Recognizing the surface of ThiS with a helical minibinder

The site on ThiS, a thiamine biosynthesis protein from Clostridia, poses a problem of mixed chemistry. Its strands expose nonpolar side chains, while the neighboring loops are rich in glycine, alanine and serine and offer polar backbone groups. A partner has to cover the first kind of surface without stranding the hydrogen-bonding groups of the second. The structures here are computed, and every change in binding is a prediction, not a measurement.

Target sequence: MKVIIHQAGRRELEVPGGKKLADIARELNINLEAHLVVRGGSILTRDAFIEDEDVIEIFPAISGG

Starting binder, 87 residues: PNFSEKELEKKVDEVIAEVAADVKERLKRKGKLSPFKARIIDRLFSKGAKNIVKKAKKGKGLSLEEIVELVRTRLRAHADEVVEDLQ

Here is the predicted structure of the unmutated complex.
Amino acid sequence: MKVIIHQAGRRELEVPGGKKLADIARELNINLEAHLVVRGGSILTRDAFIEDEDVIEIFPAISGG
Amino acid sequence: PNFSEKELEKKVDEVIAEVAADVKERLKRKGKLSPFKARIIDRLFSKGAKNIVKKAKKGKGLSLEEIVELVRTRLRAHADEVVEDLQ
Repeated sequence: MKVIIHQAGRRELEVPGGKKLADIARELNINLEAHLVVRGGSILTRDAFIEDEDVIEIFPAISGG
Repeated sequence: PNFSEKELEKKVDEVIAEVAADVKERLKRKGKLSPFKARIIDRLFSKGAKNIVKKAKKGKGLSLEEIVELVRTRLRAHADEVVEDLQ
């Protein structure tokens, strides 16, 4: 699956799918409390199941420090 | 607390709306605003404001006005990045 990350410029990663967003975020060391994740026209929650065909985009929010 | 949680929430919500509206207007002028992007903007600033308030309340002893101004300053500093990411 493809991950597009909007942090310090735009970058793209390919990672295995077939798991929940929370698991992908853990593997990528991404704090879901400080980011917003989208797929197509939907904002995803940590329990969303991500398939190998999916493309997700990750936008940073302010972490609070 | 030295202030009403309800009053803090109201003031913070006003700041979120203010900054989100500015970002939406900037994207609209570029022809880049969509209903989905508007939802992203609302959710990013709401999430960011909640994080800022949570941290500010943990041990700094800030007044209501100081917390609200901290939220405003931090969200406005982030606004340029959001416009860049969504254009």

The binder's second helix lies across target Leu36, Val38 and Phe59, and its third helix meets target His6, Phe59, Pro60 and Ile62. Target residues are always identified as such, and all others belong to the binder. Each variant is made from and compared with the baseline, the best design so far, which is initially the starting binder. Mutations are carried forward only when a variant becomes the baseline.

1. Changing isoleucine 40 to tyrosine and leucine 86 to tryptophan gives a variant predicted to bind far more weakly. In the baseline, Ile40 on helix 2 rests against target Leu36, Val38 and Phe59, and Leu86 on helix 3 touches the same phenylalanine. The variant has no reliably modelled position on the target. Larger rings may crowd this patch, but their separate effects are unknown.

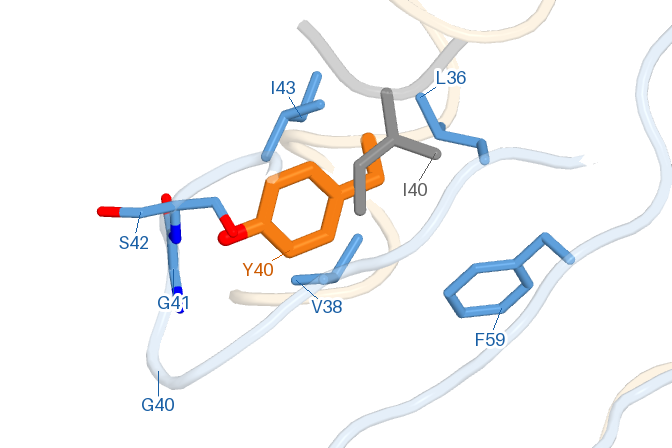
Isoleucine 40 to tyrosine, with the old side chain gray, the new one orange, and target residues including Leu36, Val38 and Phe59 blue. Dashes in these pictures mark polar contacts in a single prediction; the text goes by what most predictions agree on, which may be fewer bonds.

2. The combination of phenylalanine 36 to tyrosine, asparagine 51 to histidine and aspartate 85 to leucine is computed to be very unfavorable. Tyr36 gains a hydrogen bond to target Glu57, but His51 lacks the bonds that Asn51 makes to the backbone of target Glu33 and Ile62. Leu85 adds contact with target Pro60, while Leu44 withdraws from target Phe59 and Ala61. The losses appear to outweigh the gains.

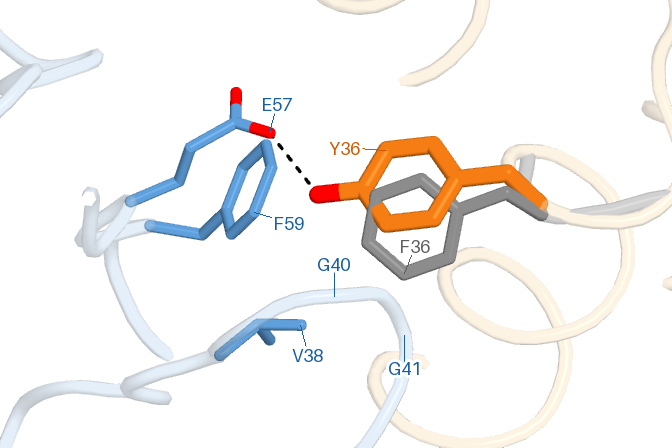
Phenylalanine 36 to tyrosine near target Val38, Gly41 and Glu57, with the old binder laid onto the new pose.

3. A variant with phenylalanine 36 to isoleucine, glycine 48 to alanine and arginine 74 to leucine is predicted to bind much worse. Phe36 normally covers target Val38 and the target loop from Gly40 to Ser42. Gly48 grazes target Ala61 and Ile62, and Arg74 leans on that isoleucine. No dependable complex emerges to show which mutation matters most.

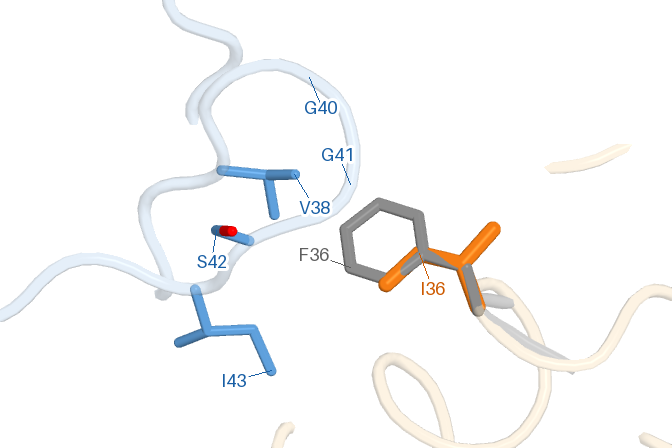
Phenylalanine 36 to isoleucine beside target Val38, Gly40, Gly41 and Ser42.

4. Together, phenylalanine 36 to histidine, glycine 48 to glutamine and leucine 86 to histidine are predicted to be very harmful. The histidines bring polarity to positions that touch target Val38 and Phe59, and glutamine adds bulk where helix 2 passes target Ala61 and Ile62. Either effect could be costly, although the variant's placement is too uncertain to tell.

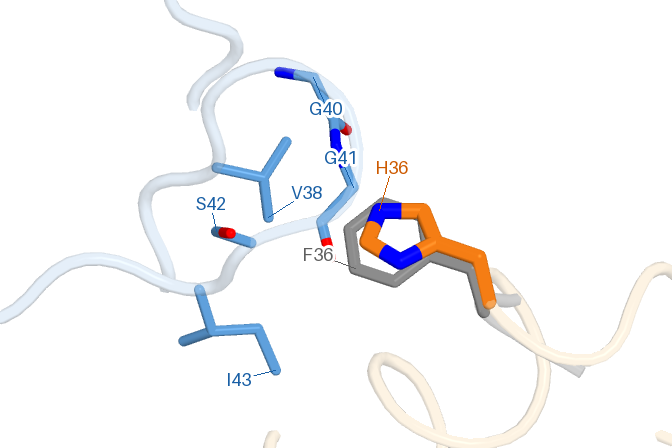
Phenylalanine 36 to histidine, laid onto the baseline pose near target Val38, Gly41 and Ser42.

5. The single mutation of lysine 47 to arginine is far inferior by the score. Lys47, on helix 2, lies against target His35 and Ala61, whereas the arginine variant finds no convincing fit. Because the charge is unchanged, the broad guanidinium group may simply suit this space less well than a slender lysine.

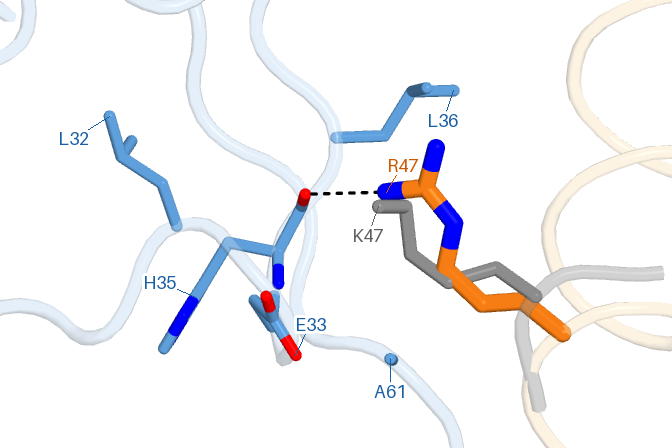
Lysine 47 to arginine near target Glu33, His35 and Ala61.

6. With arginine 43 to methionine, leucine 44 to isoleucine and isoleucine 52 to phenylalanine, the design is predicted to bind more weakly. Met43 still meets target Leu36 and Ile43, and Phe52 still meets target Ile62, but Ile44 does not reach target Ala61 as leucine does. Asn51 loses its hydrogen bond to the backbone of target Ile62, while Lys47 gains one to that of target His35. Helix 2 seems to settle differently, with no single mutation clearly responsible.

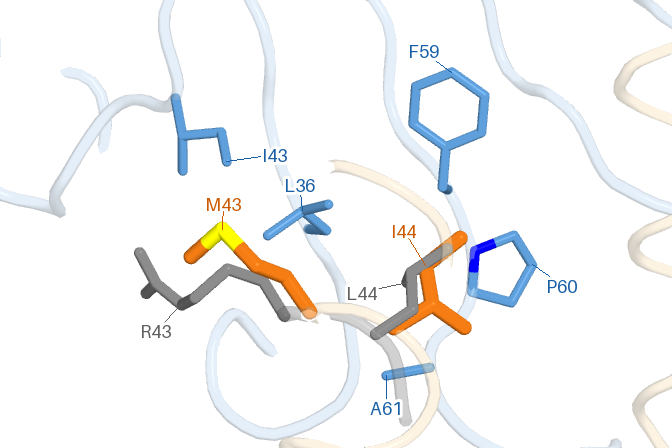
Leucine 44 to isoleucine and arginine 43 to methionine, with target Leu36, Ile43, Phe59 and Ala61.

7. On its own, aspartate 85 to leucine is computed to be unfavorable. Near the end of helix 3, the new side chain keeps contact with target His6 but trades target Phe59 for Pro60. A nonpolar replacement brings no benefit here, perhaps because a carboxylate better suits the neighboring histidine.

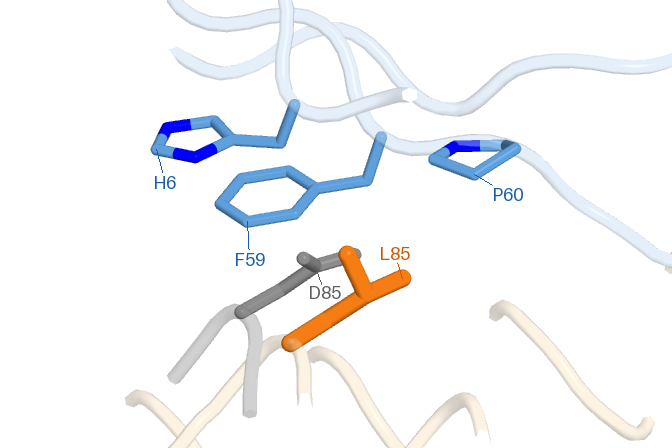
Aspartate 85 to leucine beside target His6, Phe59 and Pro60.

8. Mutating aspartate 85 to lysine gives a design predicted to bind far worse. A long cation replaces the short anion next to target His6 and Phe59, and the complex can no longer be modelled with confidence. Taken with variant 7, this suggests a preference for aspartate's size, its charge or both.

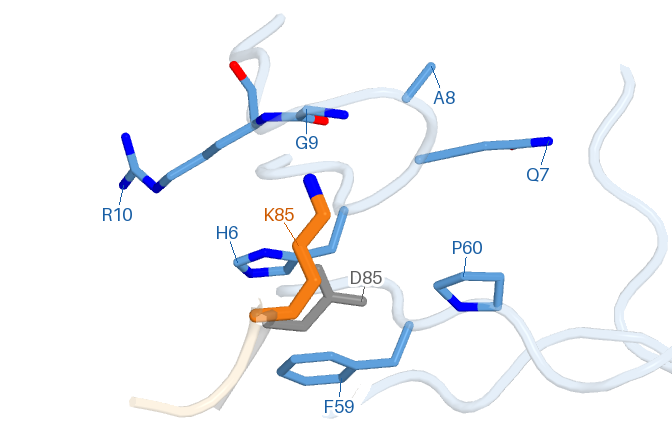
Aspartate 85 to lysine, laid onto the baseline pose near target His6, Arg10 and Phe59.

9. Arginine 74 to valine is predicted to be very harmful. Arg74 reaches from helix 3 to target Ile62, a reminder that charged side chains also supply packing surface. The variant's arrangement is unresolved, but valine is probably too short for that contact, and it is also less suited to a helix.

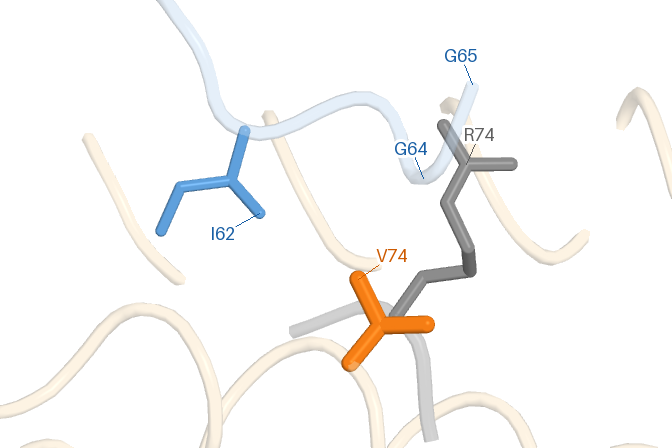
Arginine 74 to valine near target Ile62, Gly64 and Gly65.

10. The variant carrying histidine 78 to valine is predicted to bind much more weakly. His78, on helix 3, both hydrogen-bonds to the backbone of target Pro60 and presses against target Ile62. A valine side chain cannot form that bond and has less reach, which may explain why no trustworthy binding mode is found.

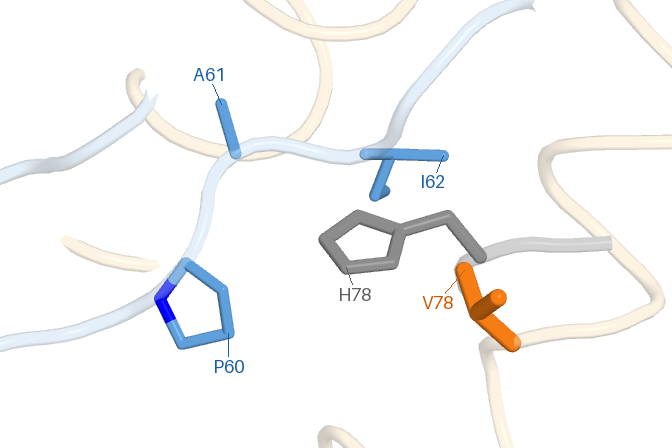
Histidine 78 to valine beside target Pro60, Ala61 and Ile62.

11. Pairing phenylalanine 36 to leucine with aspartate 80 to serine is inferior by the score. The binder's new Leu36 retains target Val38 and Gly41 but gives up target Gly40 and Ser42. Position 80 has no lasting contact in either form. A flat ring plausibly covers the loop better, although an indirect effect of Ser80 cannot be excluded.

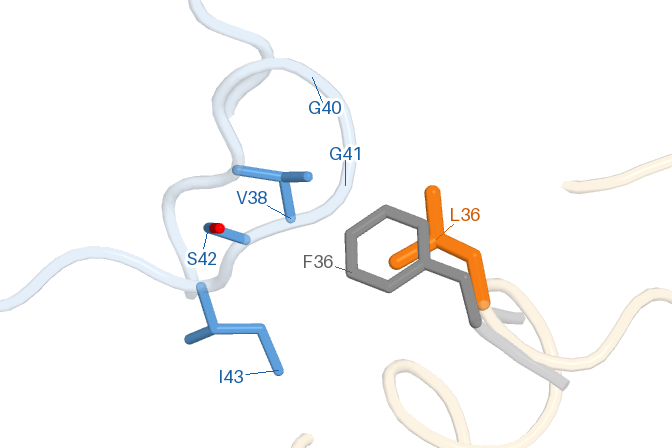
Phenylalanine 36 to leucine with target Val38, Gly40, Gly41 and Ser42.

12. Isoleucine 40 to lysine is computed to be highly unfavorable. The position faces target Leu36, Val38 and Phe59, none of which offers a countercharge. No credible complex is obtained, probably because lysine would have to shed water without compensation to occupy this nonpolar patch.

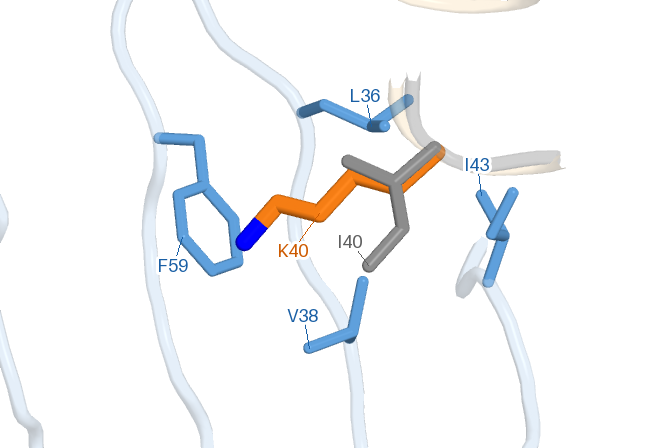
Isoleucine 40 to lysine, laid onto the baseline pose against target Leu36, Val38 and Phe59.

13. With leucine 44 to alanine, the design is predicted to bind far worse. Leu44 spans target Leu36, Phe59 and Ala61 from the middle of helix 2. The variant cannot be placed reliably, but a lone methyl group would presumably leave a gap among these residues.

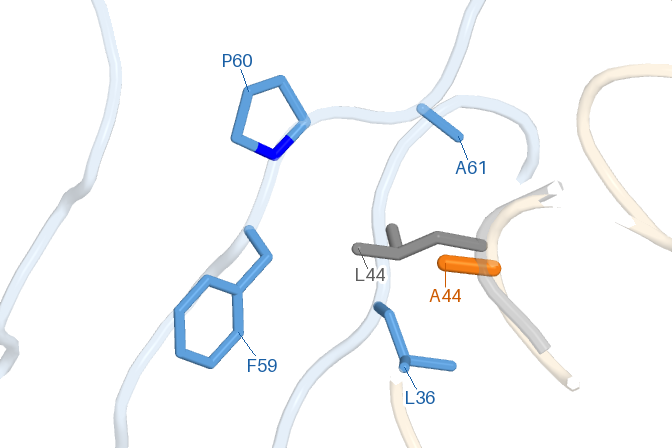
Leucine 44 to alanine, laid onto the baseline pose near target Leu36, Phe59 and Ala61.

14. Arginine 74 to lysine, combined with leucine 86 to arginine, is predicted to be very harmful. The first mutation keeps the charge but alters the shape next to target Ile62, and the second puts a charge where leucine touches target Phe59. With the geometry uncertain, neither can be singled out. The starting binder remains the baseline.

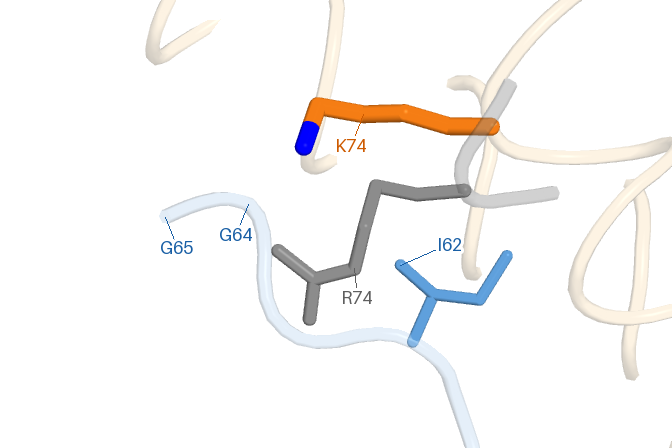
Arginine 74 to lysine near target Ile62, Gly64 and Gly65.

15. Changing arginine 39 to glutamate and isoleucine 52 to methionine gives a variant predicted to bind more tightly. On helix 2, position 39 exchanges a hydrogen bond to the backbone of target Gly41 for packing against target Ile43, and Met52 only brushes target Ile62. Lys47 gains a bond to the backbone of target His35, while Asn51 loses one to that of target Ile62. These mixed changes do not readily explain the gain. Both mutations enter the baseline.

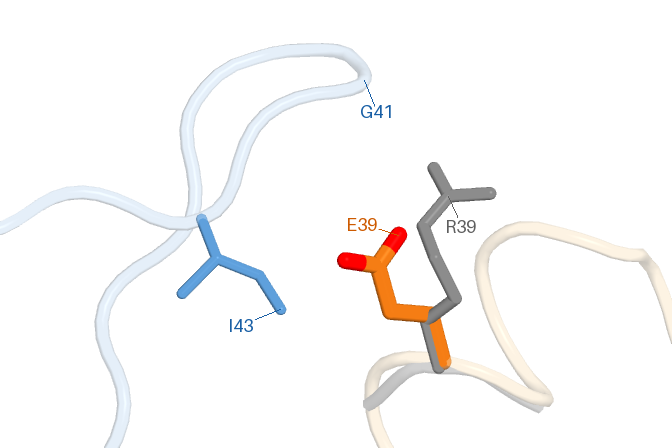
Arginine 39 to glutamate beside target Gly41 and Ile43.

16. Leucine 44 to arginine is far inferior to the new baseline by the score. It sends a long, charged side chain toward target Leu36, Phe59 and Ala61, and no well-defined complex results. Alongside the alanine and isoleucine variants, this suggests that the position needs both the shape and the nonpolar character of leucine, which stays.

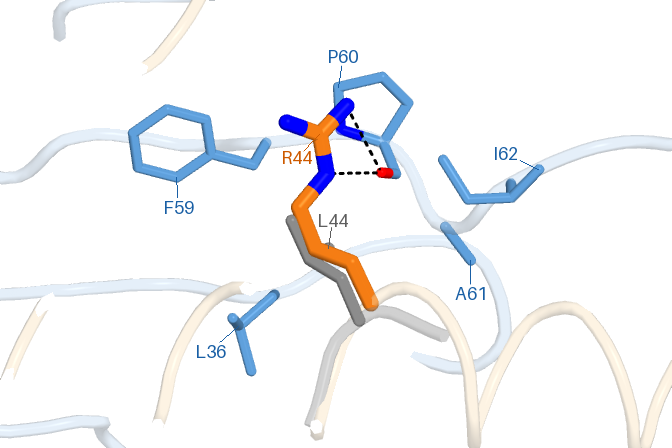
Leucine 44 to arginine with target Leu36, Phe59 and Ala61.

17. Asparagine 51 to leucine is computed to be favorable. Asn51 hydrogen-bonds to the backbone of target Glu33 and touches target Ile62, whereas Leu51 nestles against target Glu33 and Ala34. His78 also gains a bond to the backbone of target Ser63. Aliphatic packing may be worth more here than a hydrogen bond for which water competes. Leu51 joins the baseline.

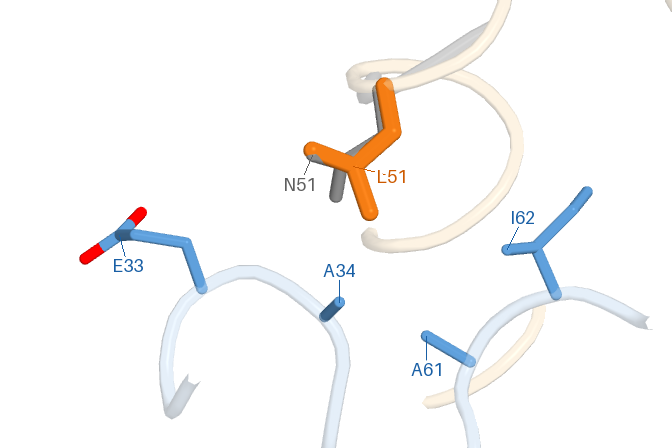
Asparagine 51 to leucine near target Glu33, Ala34 and Ile62.

18. A variant with glutamate 9 to lysine, leucine 62 to methionine and glutamate 81 to asparagine is predicted to bind better. Binder positions 9, in helix 1, and 62, in a loop, make no persistent target contact before or after. On helix 3, Asn81 hydrogen-bonds to target Ser63, which Glu81 only touches, and His78 adds a bond to the same serine. This small network is a plausible cause, though the mutations are not tested separately. All three are kept.

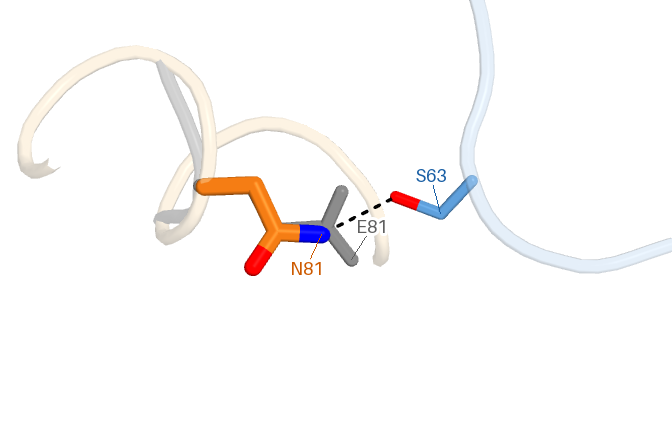
Glutamate 81 to asparagine beside target Ser63.

Variant 18 is the best design overall, carrying Lys9, Glu39, Leu51, Met52, Met62 and Asn81. It is predicted to bind far better than the starting binder, and its interface is modelled with confidence.

Final sequence: PNFSEKELKKKVDEVIAEVAADVKERLKRKGKLSPFKAEIIDRLFSKGAKLMVKKAKKGKGMSLEEIVELVRTRLRAHADNVVEDLQ

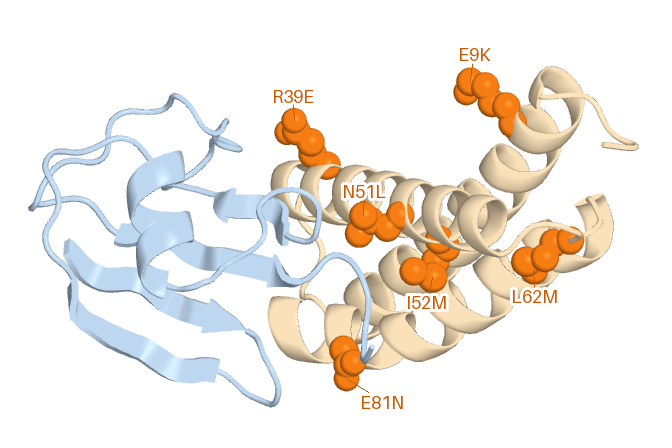
The final complex, with the target pale blue, the binder pale orange and the side chains that differ from the start as orange spheres.

The predictions favor a closely fitted aliphatic center, with Ile40 and Leu44 covering the patch around target Leu36, Val38 and Phe59. Phe36 and Leu86 extend this nonpolar surface, although the evidence for each comes only from combined mutations. Around the center, the preferred residues are lysine at 47 against target His35 and Ala61, a long arginine at 74 against target Ile62, and a short aspartate at 85 beside target His6.

Along the target's loops, the predictions favor leucine at 51 against target Glu33 and Ala34, and histidine at 78 bonding to target Pro60 and Ser63. Asn81, a further partner for that serine, is supported only as part of its set of mutations, as are Glu39 and Met52. The changes to avoid are positive charge at 40, 44 or 85, and small replacements at 44, 74 or 78. Even a seemingly conservative exchange calls for caution, since lysine 47 to arginine carries a large predicted cost.